Researcher: The binder covers a mostly helical face of the bacterial ribonuclease VapC, where hydrophobic side chains lie among charged ones.

The target sequence is: MMLTFFDTNVLVYLFDTDSPEKANRARAVFGEAVEEGRFVISTQVLQEFFVTVTRKLAVPLSVVDAEEAVRGFAELSVTPVDVPQVLAAIGRSRTMQISFWDALIIEAALSVGATRLLTEDLQHGCRFDGLRIENPFL

The starting nanobody is: EVQLVESGGGLVQAGGSLRLSCVASGILIGIFKIAWYRQPPGNERDWVATIWLSTINYADSVKGRFTVSRDNAKNTLYLQMNSLEPEDTATYYCWDELFDIWGQGTLVTVSS

Predicted structure:
Amino acid sequence: MMLTFFDTNVLVYLFDTDSPEKANRARAVFGEAVEEGRFVISTQVLQEFFVTVTRKLAVPLSVVDAEEAVRGFAELSVTPVDVPQVLAAIGRSRTMQISFWDALIIEAALSVGATRLLTEDLQHGCRFDGLRIENPFL
Amino acid sequence: EVQLVESGGGLVQAGGSLRLSCVASGILIGIFKIAWYRQPPGNERDWVATIWLSTINYADSVKGRFTVSRDNAKNTLYLQMNSLEPEDTATYYCWDELFDIWGQGTLVTVSS
Repeated sequence: MMLTFFDTNVLVYLFDTDSPEKANRARAVFGEAVEEGRFVISTQVLQEFFVTVTRKLAVPLSVVDAEEAVRGFAELSVTPVDVPQVLAAIGRSRTMQISFWDALIIEAALSVGATRLLTEDLQHGCRFDGLRIENPFL
Repeated sequence: EVQLVESGGGLVQAGGSLRLSCVASGILIGIFKIAWYRQPPGNERDWVATIWLSTINYADSVKGRFTVSRDNAKNTLYLQMNSLEPEDTATYYCWDELFDIWGQGTLVTVSS
């Protein structure tokens, strides 16, 4: 199965009225992944999404709207972050010198066997085992 | 593939009630705008109601009589229609913003 793991920033663009081109692109990749049954995220993505859309967007979502969005995403494939992933991410963050939070996204994607990780924040084209990093906005 | 399928239409007496369903497949209805429209016989499609996240808006002609609700687990949008009038006779459609698609419609006929 060719699963596509979505990083938080891609989901946030679905609601970002200040970035309409990226919002439209995010909608396209999201819709395709859901239609094909390839969409996956982790509980970390849900946590970061909630904080970002309520506190960091130029036009924030209300808490009630953000909760509704989280409930919507919860109907898709969501993997919980567990202790083995945390420990692996600590190691990866040191060896690759990336933030712990980015390392944890990578570990969650690897744990479910995703072949693609969609994100704006990591270098497009990099690979980690069978996982390819892809920036959908380039 | 993305599909919307409406059901629940039928013949009802004026003053009666009906509940319409719109079942979505290939799309989640809880994240993007989804709406009810209706097309009276021989007329253009009119907006009825829109739901986005926690916000629901209604056309003035149905406000107070129609209620939209959503069941995310069933991926289903509902339209509860109360106090129906002959002017509510129409084919009712649901519409999805993400893919700009329409269902095939369900006919509601309100007799006097």

Modeller: All structures and binding effects here are predictions, with nothing made or measured. Numbering is sequential along each chain, not by an antibody scheme, and every mutation is in the binder.

Researcher: What happens with p.Ile31Val and p.Phe32Arg in CDR1, p.Ser54Val in CDR2 and p.Leu98Asn in CDR3?

Modeller: The variant comes out behind in the prediction, with no reliable pose. In the parent, Ile31 and Phe32 share the target's Phe30, Ser54 hydrogen-bonds to its Asp65, and Leu98 rests against its Arg27. No single mutation can be blamed.

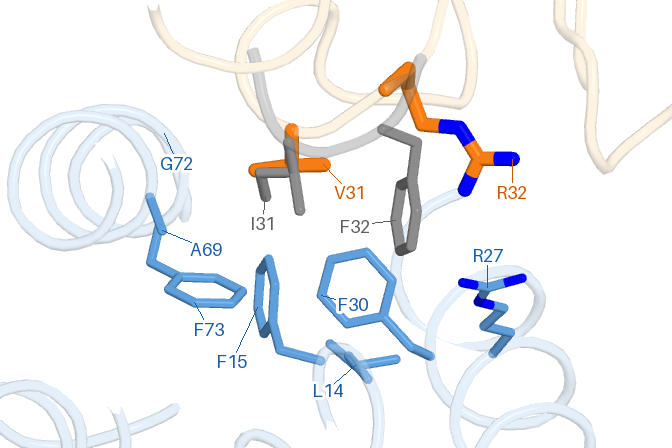
Binder p.Ile31Val and p.Phe32Arg, overlaid on the parent's pose near target Phe15, Arg27 and Phe30, with old side chains gray, new ones orange and target residues blue. The close-ups each come from a single predicted structure, whose polar contacts are dashed; the text goes by what most predictions agree on, which may be fewer bonds.

Researcher: And p.Leu53Arg, in CDR2?

Modeller: Predicted affinity decreases, and the placement is uncertain. Leu53 touches the target's Phe15, Asp65, Glu68 and Ala69. Despite the nearby acids, a long, charged side chain probably suits this partly hydrophobic spot poorly.

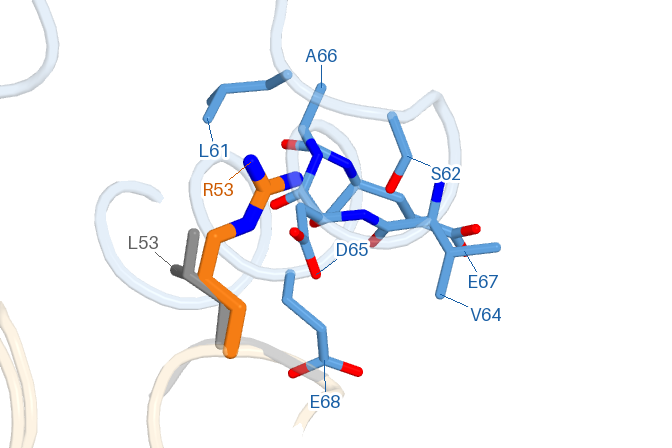
Binder p.Leu53Arg, overlaid on the parent's pose near target Leu61, Asp65 and Glu68.

Researcher: What about p.Ile31Val, p.Ser54Lys, p.Leu98Phe and p.Phe99Tyr?

Modeller: That is a predicted loss, without a dependable pose. Valine shortens a side chain that reaches the target's Phe15, Phe30 and Phe73, and lysine removes serine's hydroxyl, but the two CDR3 changes could also contribute.

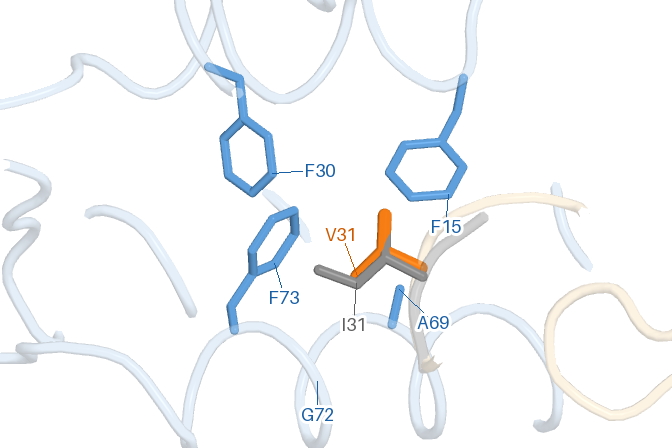
Binder p.Ile31Val near target Phe15, Phe30 and Phe73.

Researcher: How do p.Leu28Tyr, p.Ser54Ala, p.Glu97Gly and p.Leu98Asn fare?

Modeller: They come out far ahead in the prediction, and this variant becomes the parent. In CDR1, Leu28 touched only the target's Leu76. Tyr28 also reaches Phe30 and Val34 and hydrogen-bonds to the Gly72 backbone, pairing a broad ring with a polar tip.

Ala54 gives up a side-chain hydrogen bond to the target's Asp65, keeps the backbone one, and adds contact with Val64 and Glu68. Asn98 gains a hydrogen bond to the target's Arg27, while CDR3 position 97 has no lasting contact either way. The binder's Gly26 also gains a backbone bond to target Glu35. This variant alone cannot divide the credit.

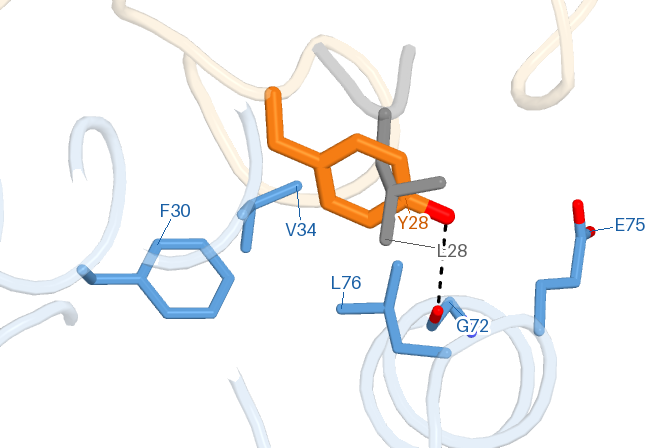
Binder p.Leu28Tyr near target Phe30, Val34, Gly72 and Leu76.

Researcher: What does p.Ile31Leu do?

Modeller: It is expected to give a weaker binder. Leucine keeps the target's Phe30, Ala69 and Phe73 but loses Phe15, and the hydrogen bonds from binder Gly26 and Tyr28 disappear. The two side chains are isomers, so shape probably matters.

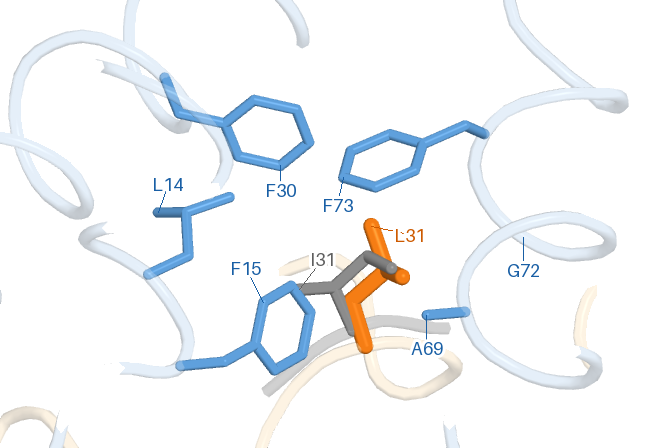
Binder p.Ile31Leu near target Phe15, Phe30, Ala69 and Phe73.

Researcher: And p.Phe32Glu, p.Trp52Ile, p.Ala54Tyr and p.Asn98Gln?

Modeller: Predicted affinity decreases sharply, and no trustworthy pose emerges. The variant replaces aromatic rings that met the target's Phe30 and Phe15, and enlarges residues beside its Asp65 and Arg27. The cause remains unclear.

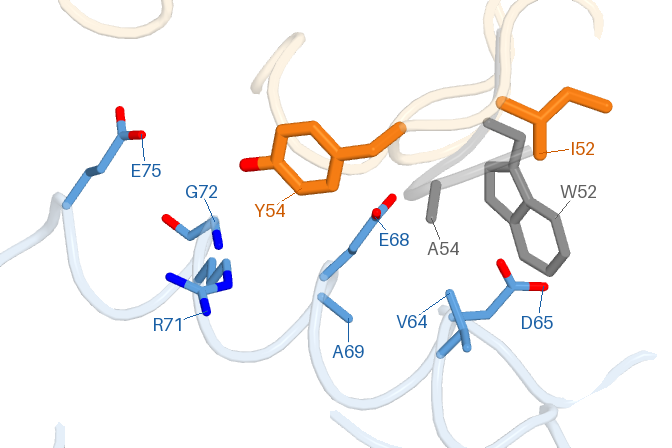
Binder p.Ala54Tyr and p.Trp52Ile, with target Val64, Asp65, Glu68 and Ala69.

Researcher: What about p.Gly26Ser, p.Ile27Leu, p.Ile31Lys and p.Leu53His?

Modeller: This is a large predicted loss, with the binding position unresolved. In the parent, Gly26 bonds to the target's Glu35 and Ile27 only grazes its Gly31. Ile31 and Leu53 both cover the target's Phe15, so polar replacements there are plausible, though unisolated, causes.

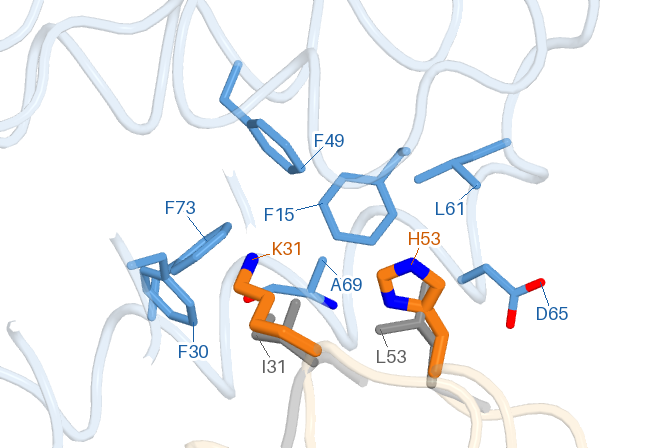
Binder p.Ile31Lys and p.Leu53His, overlaid on the parent's pose near target Phe15, Phe30 and Phe73.

Researcher: How does p.Ala54Val compare?

Modeller: It falls far behind in the prediction and lacks a credible pose. Ala54 lies against the target's Val64, Asp65 and Glu68. Valine branches right next to the backbone, which may crowd the hydrogen bond to Asp65.

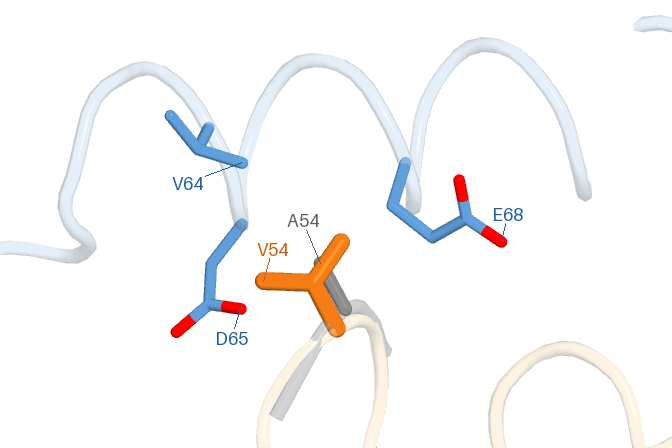
Binder p.Ala54Val near target Val64, Asp65 and Glu68.

Researcher: And p.Trp52His, in CDR2?

Modeller: Predicted affinity is about unchanged, so the parent stays. Tryptophan lies against the target's Phe15 and Leu61, whereas histidine just brushes Phe15 and Asp65. The larger ring apparently adds little.

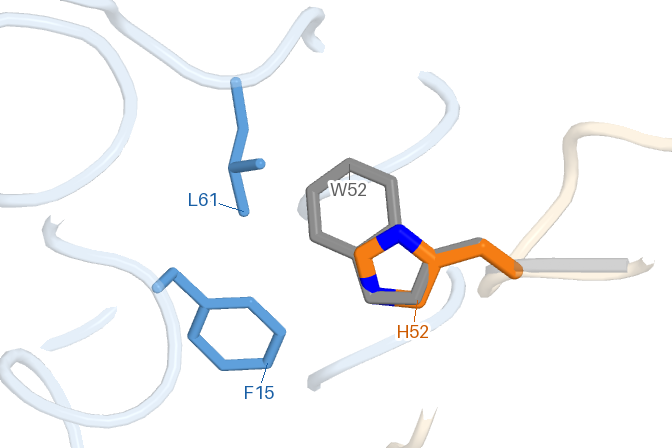
Binder p.Trp52His near target Phe15 and Leu61.

Researcher: What comes of p.Ile31Ser, p.Phe32Trp, p.Asn98Pro and p.Phe99Leu?

Modeller: A much weaker binder is expected, and its pose is doubtful. Serine offers little to the target's phenylalanines, and proline lacks the amide side chain that Asn98 presents to Arg27. Both Phe32 and Phe99 also touch that arginine, so the blame cannot be assigned.

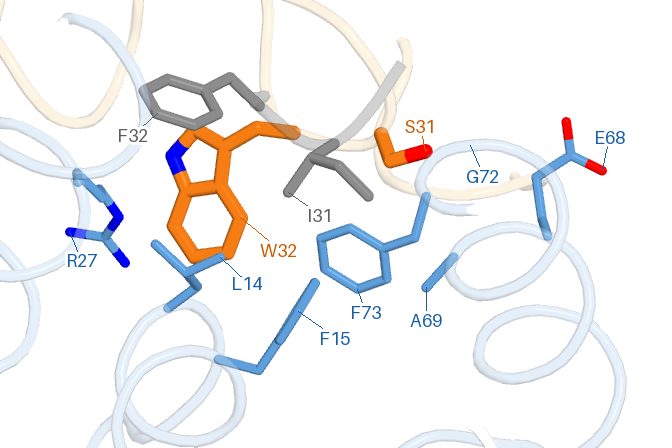
Binder p.Ile31Ser and p.Phe32Trp, overlaid on the parent's pose near target Phe15, Arg27 and Phe73.

Researcher: What about p.Tyr28Thr?

Modeller: Predicted affinity decreases greatly. Threonine only skims the target's Val34, Gly72 and Leu76, losing Phe30 and the Gly72 hydrogen bond. Binder Gly26 also lets go of target Glu35. A hydroxyl seems insufficient without the ring's reach.

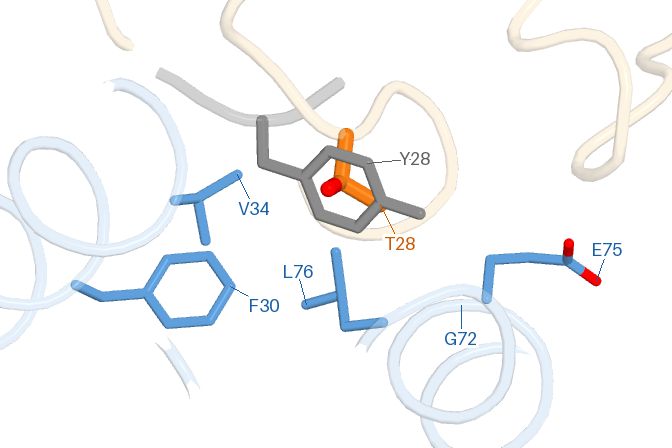
Binder p.Tyr28Thr near target Phe30, Val34, Gly72 and Leu76.

Researcher: And p.Tyr28Ala, p.Ile31Leu, p.Phe32Val and p.Ala54Arg?

Modeller: The prediction puts them far behind, with no settled pose. All three altered CDR1 residues had touched the target's Phe30, and two lose their rings. That could explain it, though arginine also adds bulk beside the target's Asp65.

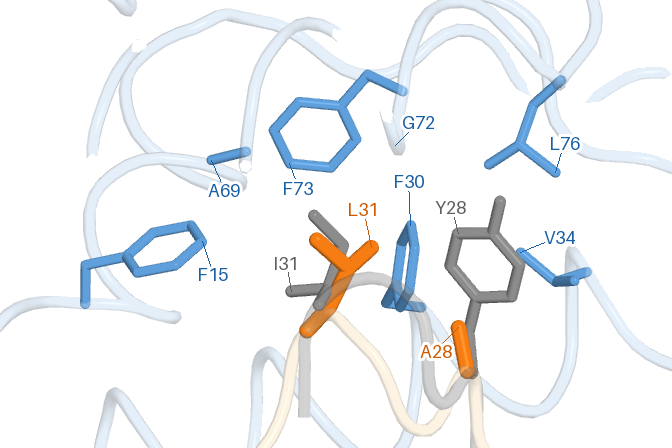
Binder p.Ile31Leu and p.Tyr28Ala near target Phe15, Phe30, Val34 and Leu76.

Researcher: What does p.Gly30Ala do, in CDR1?

Modeller: It gives a predicted gain, and this variant becomes the parent. Glycine had no lasting target contact, and alanine only grazes the target's Gly72, which hardly explains the result. Alanine may steady the loop by limiting backbone freedom.

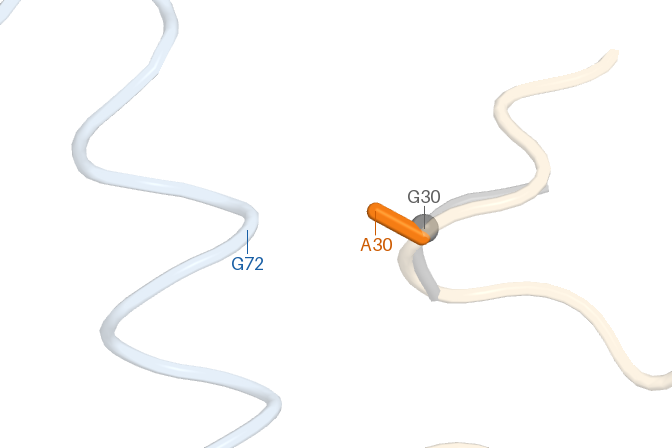
Binder p.Gly30Ala near target Gly72.

Researcher: How about p.Tyr28Lys, p.Ile31Val, p.Phe32Leu and p.Leu53Phe?

Modeller: Together they bring a large predicted loss, and the binder shifts. Lys28 retains only the target's Leu76, Val31 moves from Phe15 toward Val34 and Leu76, and Leu32 leaves Arg27 and Phe30. Phe53 reaches the target's Phe73 but abandons Leu61, Asp65 and Glu68. The new hydrophobic contacts apparently do not replace the old fit.

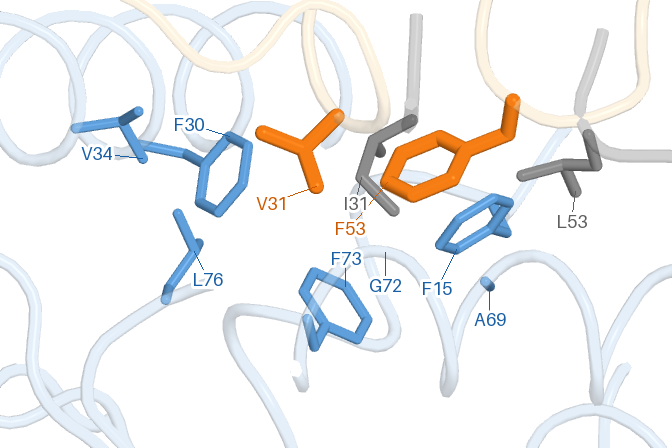
Binder p.Leu53Phe and p.Ile31Val near target Phe15, Phe30, Ala69 and Phe73.

Researcher: And p.Tyr28Leu?

Modeller: This reversion is expected to be a far weaker binder. Leucine keeps the target's Phe30 and Leu76 but loses Val34 and the Gly72 bond. Hydrogen bonds from binder Gly26 and Asn72 to target Glu35 and Glu75 also go. This isolates tyrosine's value and suggests that it helps seat its neighbours.

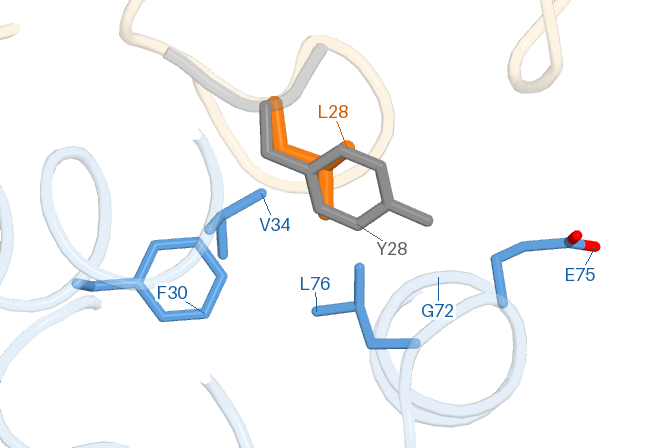
Binder p.Tyr28Leu near target Phe30, Val34, Gly72 and Leu76.

Researcher: What about p.Phe32Glu, p.Trp52Asp, p.Ala54His and p.Asn98Thr?

Modeller: The variant comes out roughly level in the prediction and is not kept. Glu32 trades the target's Phe30 for a salt bridge with Arg27, and Asp52 merely brushes Asp65. His54 and Thr98 preserve their predecessors' contacts, so position 54 can accept some larger side chains. Gains and losses may cancel.

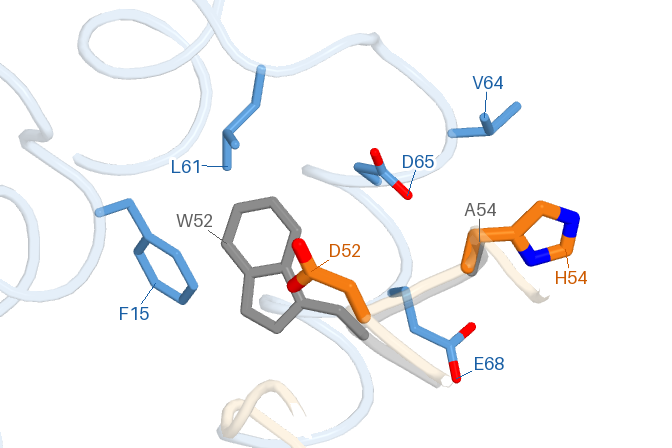
Binder p.Ala54His and p.Trp52Asp near target Phe15, Val64, Asp65 and Glu68.

Researcher: And p.Ile31Leu on the current parent?

Modeller: Predicted affinity decreases. Leucine touches the same target residues as isoleucine this time, but binder Thr55 loses its backbone bond to target Asp65. Local contacts do not explain the loss, though a subtle difference in shape might.

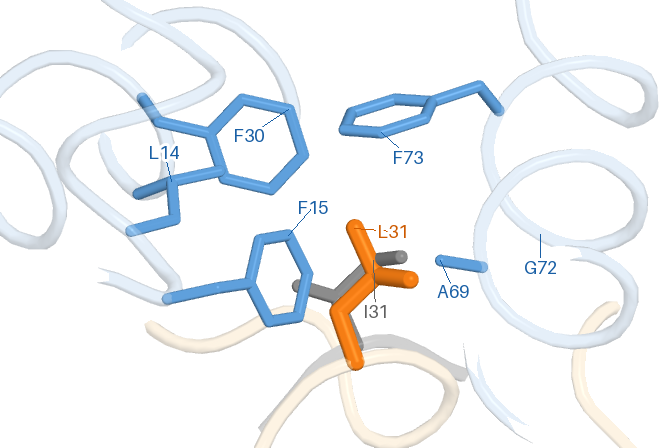
Binder p.Ile31Leu near target Phe15, Phe30, Ala69 and Phe73.

Researcher: Which design is best overall?

Modeller: The one carrying p.Leu28Tyr, p.Gly30Ala, p.Ser54Ala, p.Glu97Gly and p.Leu98Asn. It is expected to be a much stronger binder than the start, though its modelled interface is only moderately certain.

Its sequence is: EVQLVESGGGLVQAGGSLRLSCVASGIYIAIFKIAWYRQPPGNERDWVATIWLATINYADSVKGRFTVSRDNAKNTLYLQMNSLEPEDTATYYCWDGNFDIWGQGTLVTVSS

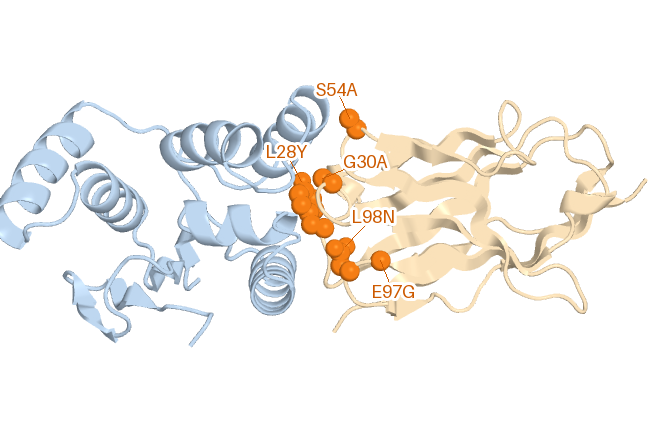
The final complex, with the target pale blue, the binder pale orange and side chains that differ from the start as orange spheres.

Researcher: What does this target want from a binder?

Modeller: The predictions favor covering its hydrophobic patch around Phe15, Phe30 and Phe73 with the binder's Ile31 and Leu53. They strongly favor tyrosine at binder position 28, spanning target Phe30, Val34 and Leu76 while bonding to the Gly72 backbone, and they prefer alanine to glycine at binder position 30.

Around that patch, the favored design meets target Asp65 with Ala54 and Thr55, Glu68 with framework Arg70, and Arg27 with Asn98. Binder position 52 looks tolerant, as do 32 and 98 in one combination. The predictions argue against smaller residues at 28, leucine at 31, arginine at 53 and valine at 54.